Scientist: The target is a viral A-type inclusion protein from Chitinophaga, possibly just one domain of it: MLRKKLGVLSTSTLAIGLLLSACQSGGNQAAEKSKIADSVKMLNKEVMEIHDAAMGKMITIRNLKQELGQNSDSLQKLKQPVPPTLLQAMNQLDSANAAMNTWMEEFDFDMEGKTDAEKLSYLKEELVKVTNVKLMMENSIEQAKPIEK

The starting design is a 76-residue minibinder: SLRKIKKVMSWGRYLAEEAGSEREARRLREAIRFIEEFMAANAGEPDTDALARRLKRELERRFPELPEQYLDLLAS

Here is the predicted structure of the unmutated complex.
């Protein structure tokens, strides 16, 4: 006459288990949305840090363009040939400047109409692009420095 | 185009936040305010590319210390 015990305890345990499952599901979805939003913020910061480092080189690029242009003009006035390496360095400085301008013109600050997942995908692509622009600017400077006087 | 001016405003706000000195930040905020006033004064202008070129010249005259890359956003 002592066998009513299992049914009552099992019912209570099931009710507690269901509540915990519902809480865990809601918590996991909220945590995943928060991780995506945090990743968007982190990537946006990283993109902008690379841009800022690249912008620091703009004064150097401008000064090198001016110096090489003056050298080219002086050689032309003296009716001396302008070395191909001088012209190549000037062209690469111009291309690096244009690449930064194009990237800044095309970059979507607001990302309006994008979900957080779309923002994440966009910023991953832009990180690659702005990194390549920075490299292009660095390479243009390195090629121009040995030529300047 | 109005897209170029929106870009200049967005980059201007960013540069003002990241300015290395309060003087630089103040000048960028002044430039942003000037752009807003300029656009309000020219709100009916149908040739927005000409408007952007005029704005670039005014900024060069009034704020010669601004980075050329920033002002070049108004060039087409």
């Amino acid at each position: 006459m002592l066998r009513k015990k299992l049914g009552v305890l099992s019912t209570s345990t099931l009710a507690i288990g269901l509540l915990l499952s519902a809480c865990q599901s809601g918590g996991n979805q909220a945590a995943e949305k928060s991780k995506i939003a945090d990743s968007v913020k982190m990537l946006n910061k990283e993109v902008m840090e690379i841009h800022d480092a690249a912008m620091g080189k703009m004064i150097t690029i401008r000064n090198l363009k001016q110096e090489l242009g003056q050298n080219s003009d002086s050689l032309q006035k003296l009716k001396q040939p302008v070395p191909p390496t001088l012209l190549q360095a000037m062209n690469q400085l111009d291309s690096a400047n244009a690449a930064m301008n194009t990237w800044m013109e095309e970059f979507d600050f607001d990302m309006e109409g994008k979900t957080d997942a779309e923002k994440l995908s966009y910023l991953k692509e832009e990180l690659v692009k702005v990194t390549n622009v920075k490299l292009m600017m660095e390479n243009s400077i390195e090629q121009a420095k040995p030529i300047e006087k | 185009s109005l897209r170029k001016i929106k870009k200049v405003m967005s980059w201007g706000r960013y540069l003002a936040e990241e300015a290395g000195s309060e003087r630089e930040a103040r000048r960028l905020r002044e430039a942003i305010r000037f752009i807003e006033e300029f656009m309000a004064a020219n709100a009916g202008e149908p040739d927005t590319d000409a408007l952007a070129r005029r704005l670039k010249r005014e900024l060069e005259r009034r704020f010669p210390e601004l980075p050329e890359q920033y002002l070049d956003l108004l060039a087409s």

Where does it sit?

Colleague: Binder helices 1 and 4 lie against the target's helical stretches M48 to R62 and A98 to E106, and its loop F107 to D110. All structures and binding effects here are model predictions, not experimental findings. Each trial mutates the template, the best binder so far.

Scientist: Start with R3Q, K7A and S10T in helix 1. R3 grazes target E105, K7 lies against E105 and hydrogen-bonds to the target's F107 backbone, and S10 touches target F109. Do they help or harm?

Colleague: They harm predicted binding badly, leaving no reliable pose. Losing K7's hydrogen bond may matter, but the three mutations can't be separated.

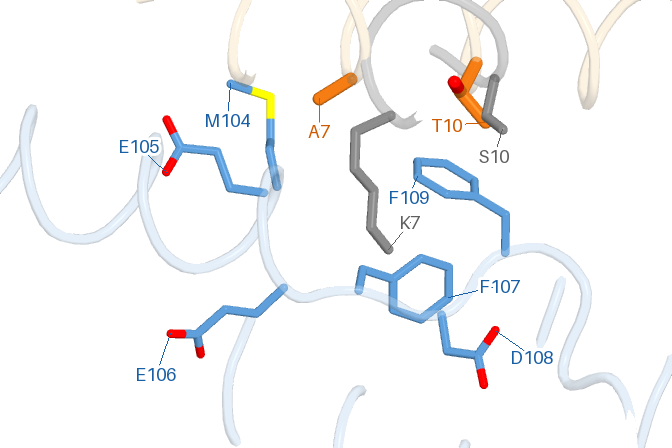
K7A and S10T near target E105, F107 and F109, with old side chains gray, new ones orange and target residues blue. Throughout, dashed lines are the polar contacts of just the one model drawn; the text follows the consensus of the predictions, so the two can differ.

Scientist: Would S10Q with E18K be preferred over the template? S10 touches target F109, while E18 has no lasting contact.

Colleague: Yes, the pair is predicted to bind better and becomes the template. Q10 keeps F109 and hydrogen-bonds to target D110, and K18 forms a salt bridge with target D52. The pose shifts, costing some helix 4 contacts. Both mutations plausibly suit these acidic partners, though neither is isolated.

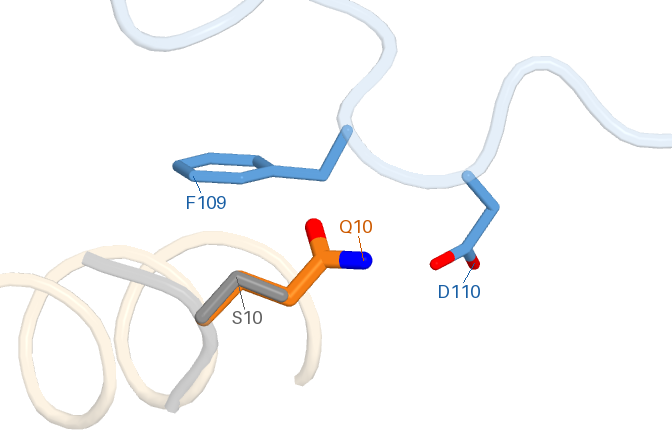
S10Q beside target F109 and D110.

Scientist: Y14 rests on target M48, D52 and F109, hydrogen-bonding to D52. E36, in helix 2, sits near the like-charged target D110. How is binding after Y14F and E36R?

Colleague: Probably weaker, by the prediction. The pose shifts, R36 finds no partner, and F14 keeps M48 and F109 but loses D52. The missing hydroxyl is a plausible cause, though R36 could contribute.

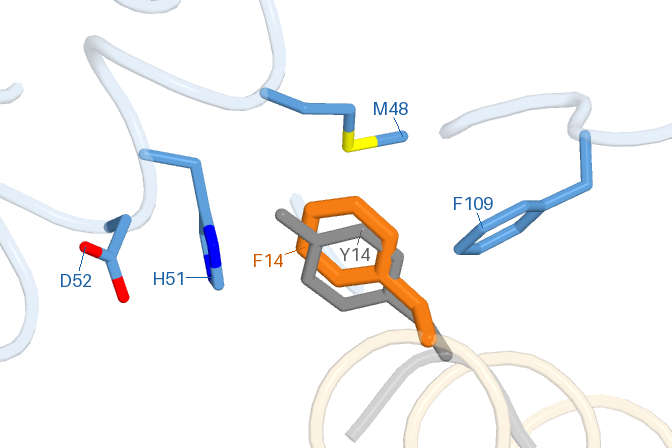
Y14F among target M48, H51, D52 and F109.

Scientist: Take K7Y, R13W and Y14M. K7 holds target E105, F107 and now F109, R13 brushes F109, and Y14 bonds to target D52. Better, worse or a tie?

Colleague: Far worse in the model, with no credible placement. K7's charge and Y14's hydroxyl vanish together, which could loosen helix 1 at two points.

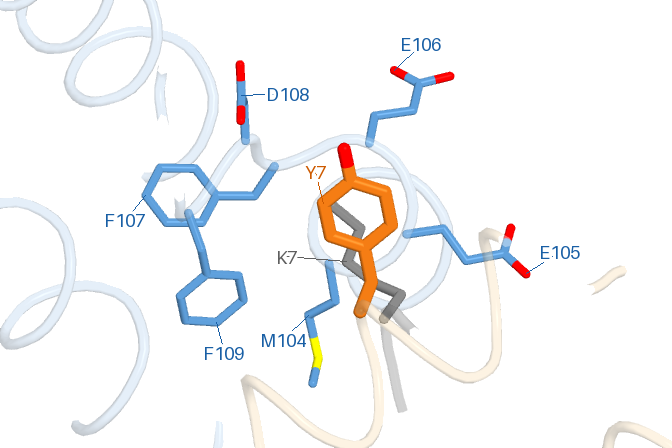
K7Y, laid onto the earlier design's pose, near target E105, F107 and F109.

Scientist: Are K4Y, K7R and W11R deleterious? K4 pairs with target E105, and K7 bonds to the target loop. W11 nestles among target M48, H51, W103, M104, F107 and F109, hydrogen-bonding to M104's backbone.

Colleague: Yes, severely, as predicted, and no dependable pose emerges. I suspect the charge W11R brings into a largely hydrophobic pocket, but the other mutations may share the blame.

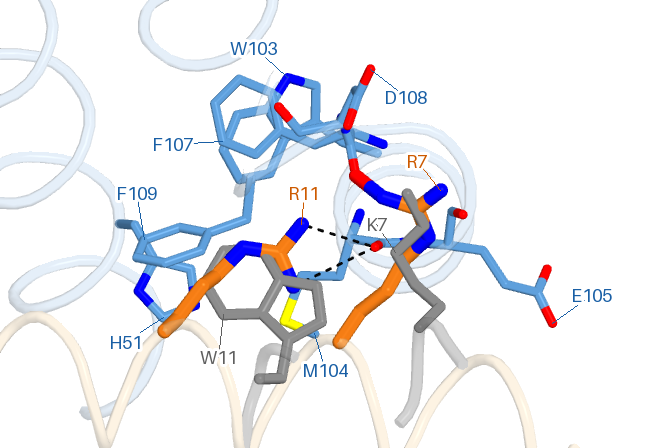
W11R and K7R near target W103, M104, F107 and F109.

Scientist: M9, in helix 1, makes no regular contact with the target. Does M9K help or harm?

Colleague: It helps predicted binding and joins the template. K9 makes no contact either, so the gain looks indirect. R3 now bonds to target E105's backbone and Q69 regains target M55 and M58, while K6 loses a salt bridge to target D110.

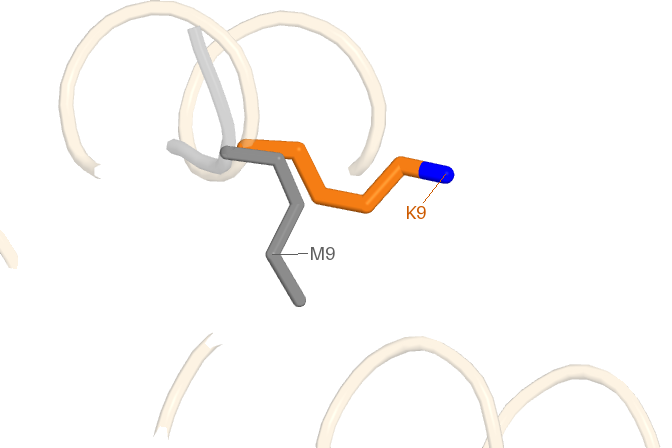
M9K, with no target residue close enough to draw.

Scientist: K18 now only skims target D52. Would K18N be preferred?

Colleague: No, neither is predicted to bind better, so K18 stays. N18 loses the contact, suggesting that it contributes little in this template.

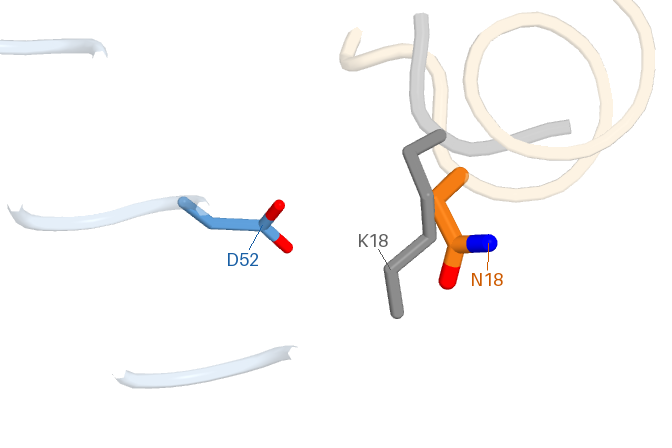
K18N near target D52.

Scientist: What about binding after W11F, A43P and Q69P? W11 fills its pocket, A43 is in a loop without target contacts, and Q69 touches target M55 and M58 and bonds to target N101.

Colleague: It is expected to be about the same, so the template stands. F11 keeps only H51, M104 and F109, and P69 keeps both methionines. Binder Y70 gains target H51 and M55, perhaps compensating for the smaller ring.

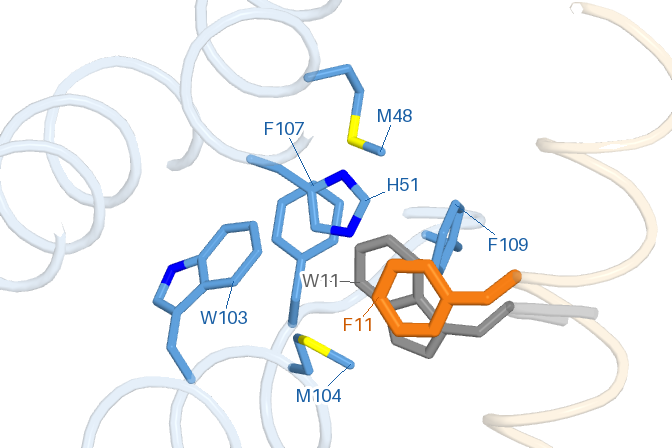
W11F among target M48, H51, W103, M104, F107 and F109.

Scientist: K4 currently has no stable partner on the target. Is K4H better, worse or a tie?

Colleague: Worse, in the prediction. H4 touches and hydrogen-bonds to target E105, but R3's bond to E105 and Q69's to target N101 disappear. The new contact may not repay those losses, or the lost positive charge.

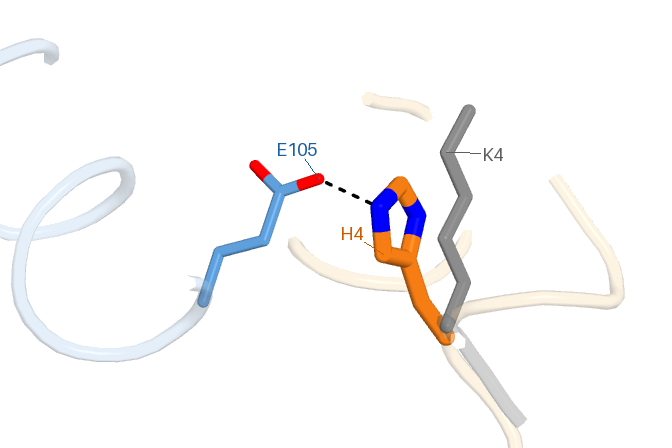
K4H beside target E105.

Scientist: Is K7E deleterious? K7 still leans on target E105 and bonds to the target's F107 backbone.

Colleague: Yes, the predicted loss is large. E7 hardly reaches E105, and the backbone bond is gone. Glutamate cannot donate that bond and is probably repelled by this acidic stretch. Here the cost belongs to position 7 alone.

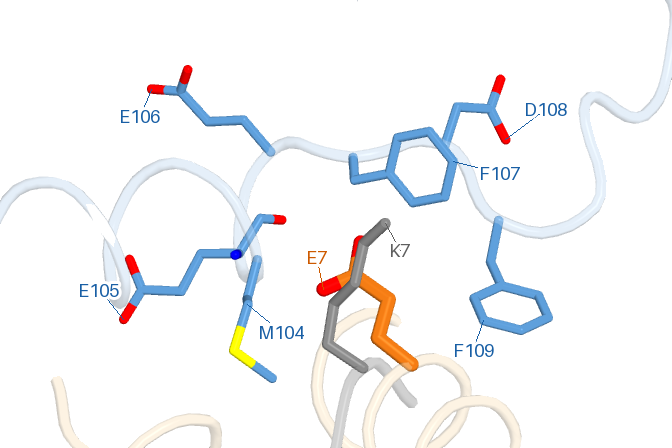
K7E near target E105, F107 and D108.

Scientist: G12, in helix 1, has no persistent target contact. Does G12L help or harm?

Colleague: It helps, according to the model, and is carried forward. L12 also stays off the target, but Y70 settles against target H51, M55 and M104, while Q69 releases target N101. Leucine favors helices more than glycine does, so it may steady the binder's fold.

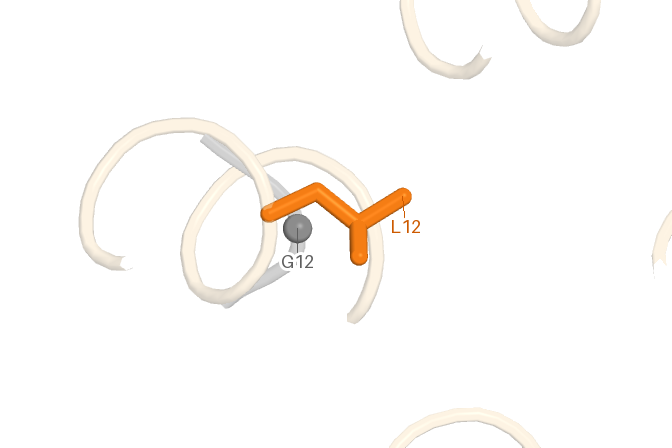
G12L, with no target residue near enough to show.

Scientist: R3 hydrogen-bonds to target E105's backbone. Would R3K be preferred over the template?

Colleague: No, the two are predicted to bind about equally, and R3 stays. K3 loses the bond, which therefore seems dispensable.

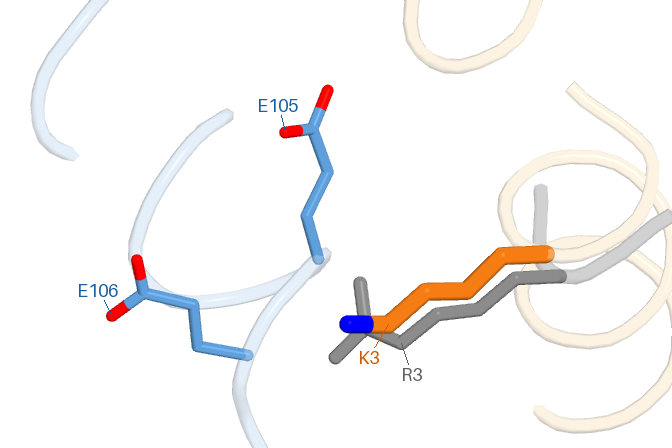
R3K near target E105 and E106.

Scientist: Q10 touches target F109 and bonds to target D110. How is binding after Q10E?

Colleague: Much as before in the prediction, so Q10 remains. E10 keeps F109 but puts a like charge near D110. Contact with the ring may matter more than the hydrogen bond.

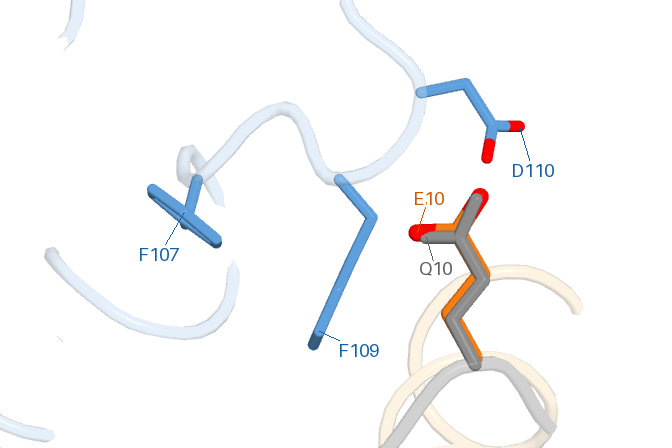
Q10E near target F107, F109 and D110.

Scientist: Consider R3L, Q69E and S76Y. R3 bonds to target E105's backbone, Q69 rests on target M55 and M58, and the terminal S76 bonds to E105. Better, worse or a tie?

Colleague: Better, as modelled, and all three enter the template. L3 loses contact. E69 keeps both methionines, adds target I59 and forms a salt bridge with target R62. Y76 lies across target A98, N101 and T102, hydrogen-bonding to T102 and A98's backbone. Charge pairing and wider coverage could both contribute.

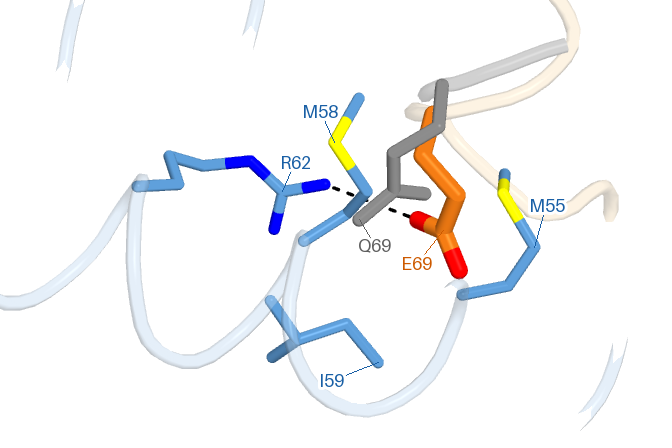
Q69E beside target M55, M58, I59 and R62.

Scientist: Are W11M, E68Y and Y70L deleterious? W11 occupies the pocket, E68 pairs with target R62, and Y70 covers target H51, M55 and M104.

Colleague: Yes, predicted binding falls steeply, without a trustworthy pose. Removing both rings may leave the hydrophobic surface poorly filled, though no single mutation can be blamed.

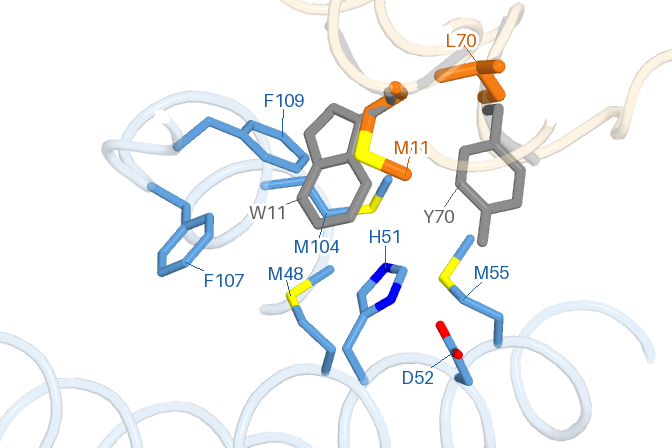
W11M and Y70L, laid onto the earlier design's pose, near target H51, M55, M104 and F109.

Scientist: E69 touches target M55, M58 and I59 and pairs with target R62. Does E69K help or harm?

Colleague: It harms predicted binding. K69 keeps the methionines and bonds to M55's backbone, but loses I59 and the salt bridge. An acid apparently suits R62's neighborhood better than another positive charge.

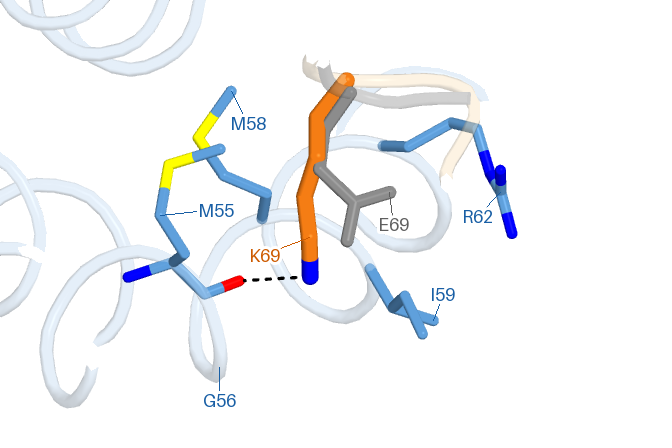
E69K near target M55, M58, I59 and R62.

Scientist: Would Y70H be preferred, given that Y70 lies on target H51, M55 and M104?

Colleague: No, the template is predicted to bind better. H70 hydrogen-bonds to H51 and keeps M55, but loses M104. The smaller, more polar ring likely covers this patch less well.

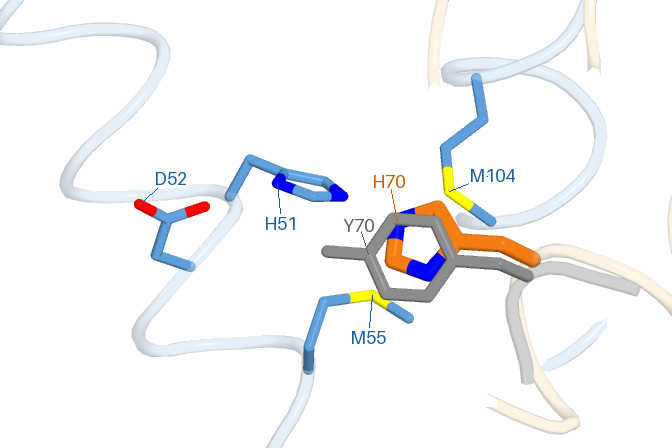
Y70H among target H51, M55 and M104.

Scientist: E68 has a salt bridge to target R62. How is binding after E68N?

Colleague: The model puts it at roughly the same, so E68 stays. N68 only grazes R62, but E69 may supply enough charge pairing.

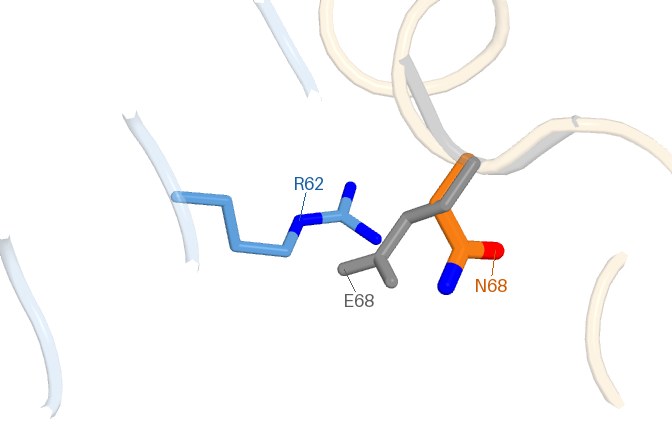
E68N beside target R62.

Scientist: Which design comes out best?

Colleague: The one carrying R3L, M9K, S10Q, G12L, E18K, Q69E and S76Y. It has a confidently modelled interface and is predicted to bind far better than the start: SLLKIKKVKQWLRYLAEKAGSEREARRLREAIRFIEEFMAANAGEPDTDALARRLKRELERRFPELPEEYLDLLAY

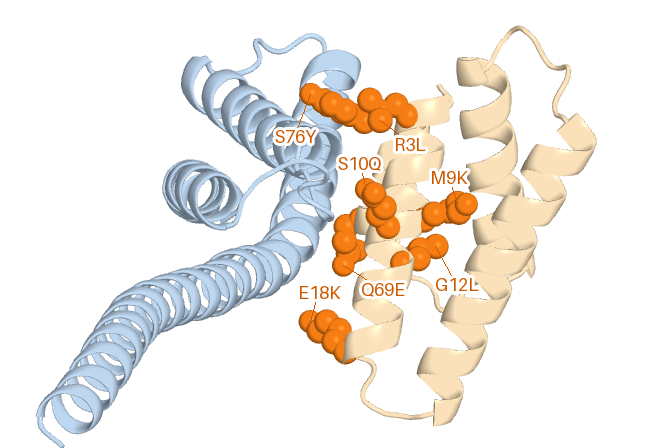
The final complex, with the target pale blue, the binder pale orange and side chains that differ from the start as orange spheres.

Scientist: So what does this target want from a binder?

Colleague: The predictions favor aromatic rings on its hydrophobic surface: W11 in the pocket by target M104 and F109, and Y70 over target H51, M55 and M104, with L73 alongside. Phenylalanine at 11 is tolerated, at least with accompanying mutations. Around the edge, they favor K7 for target E105 and the F107 backbone, and an acid at 69 for target R62. Y14 at target D52 and Y76 at target T102 look useful, though neither is tested alone. Off the interface, K9 and L12 help, while positions 3, 10, 18 and 68 allow some variation.

They argue against reversing the charge at 7 or 69, putting histidine at 4 or 70, and, less certainly, giving up the ring at 11.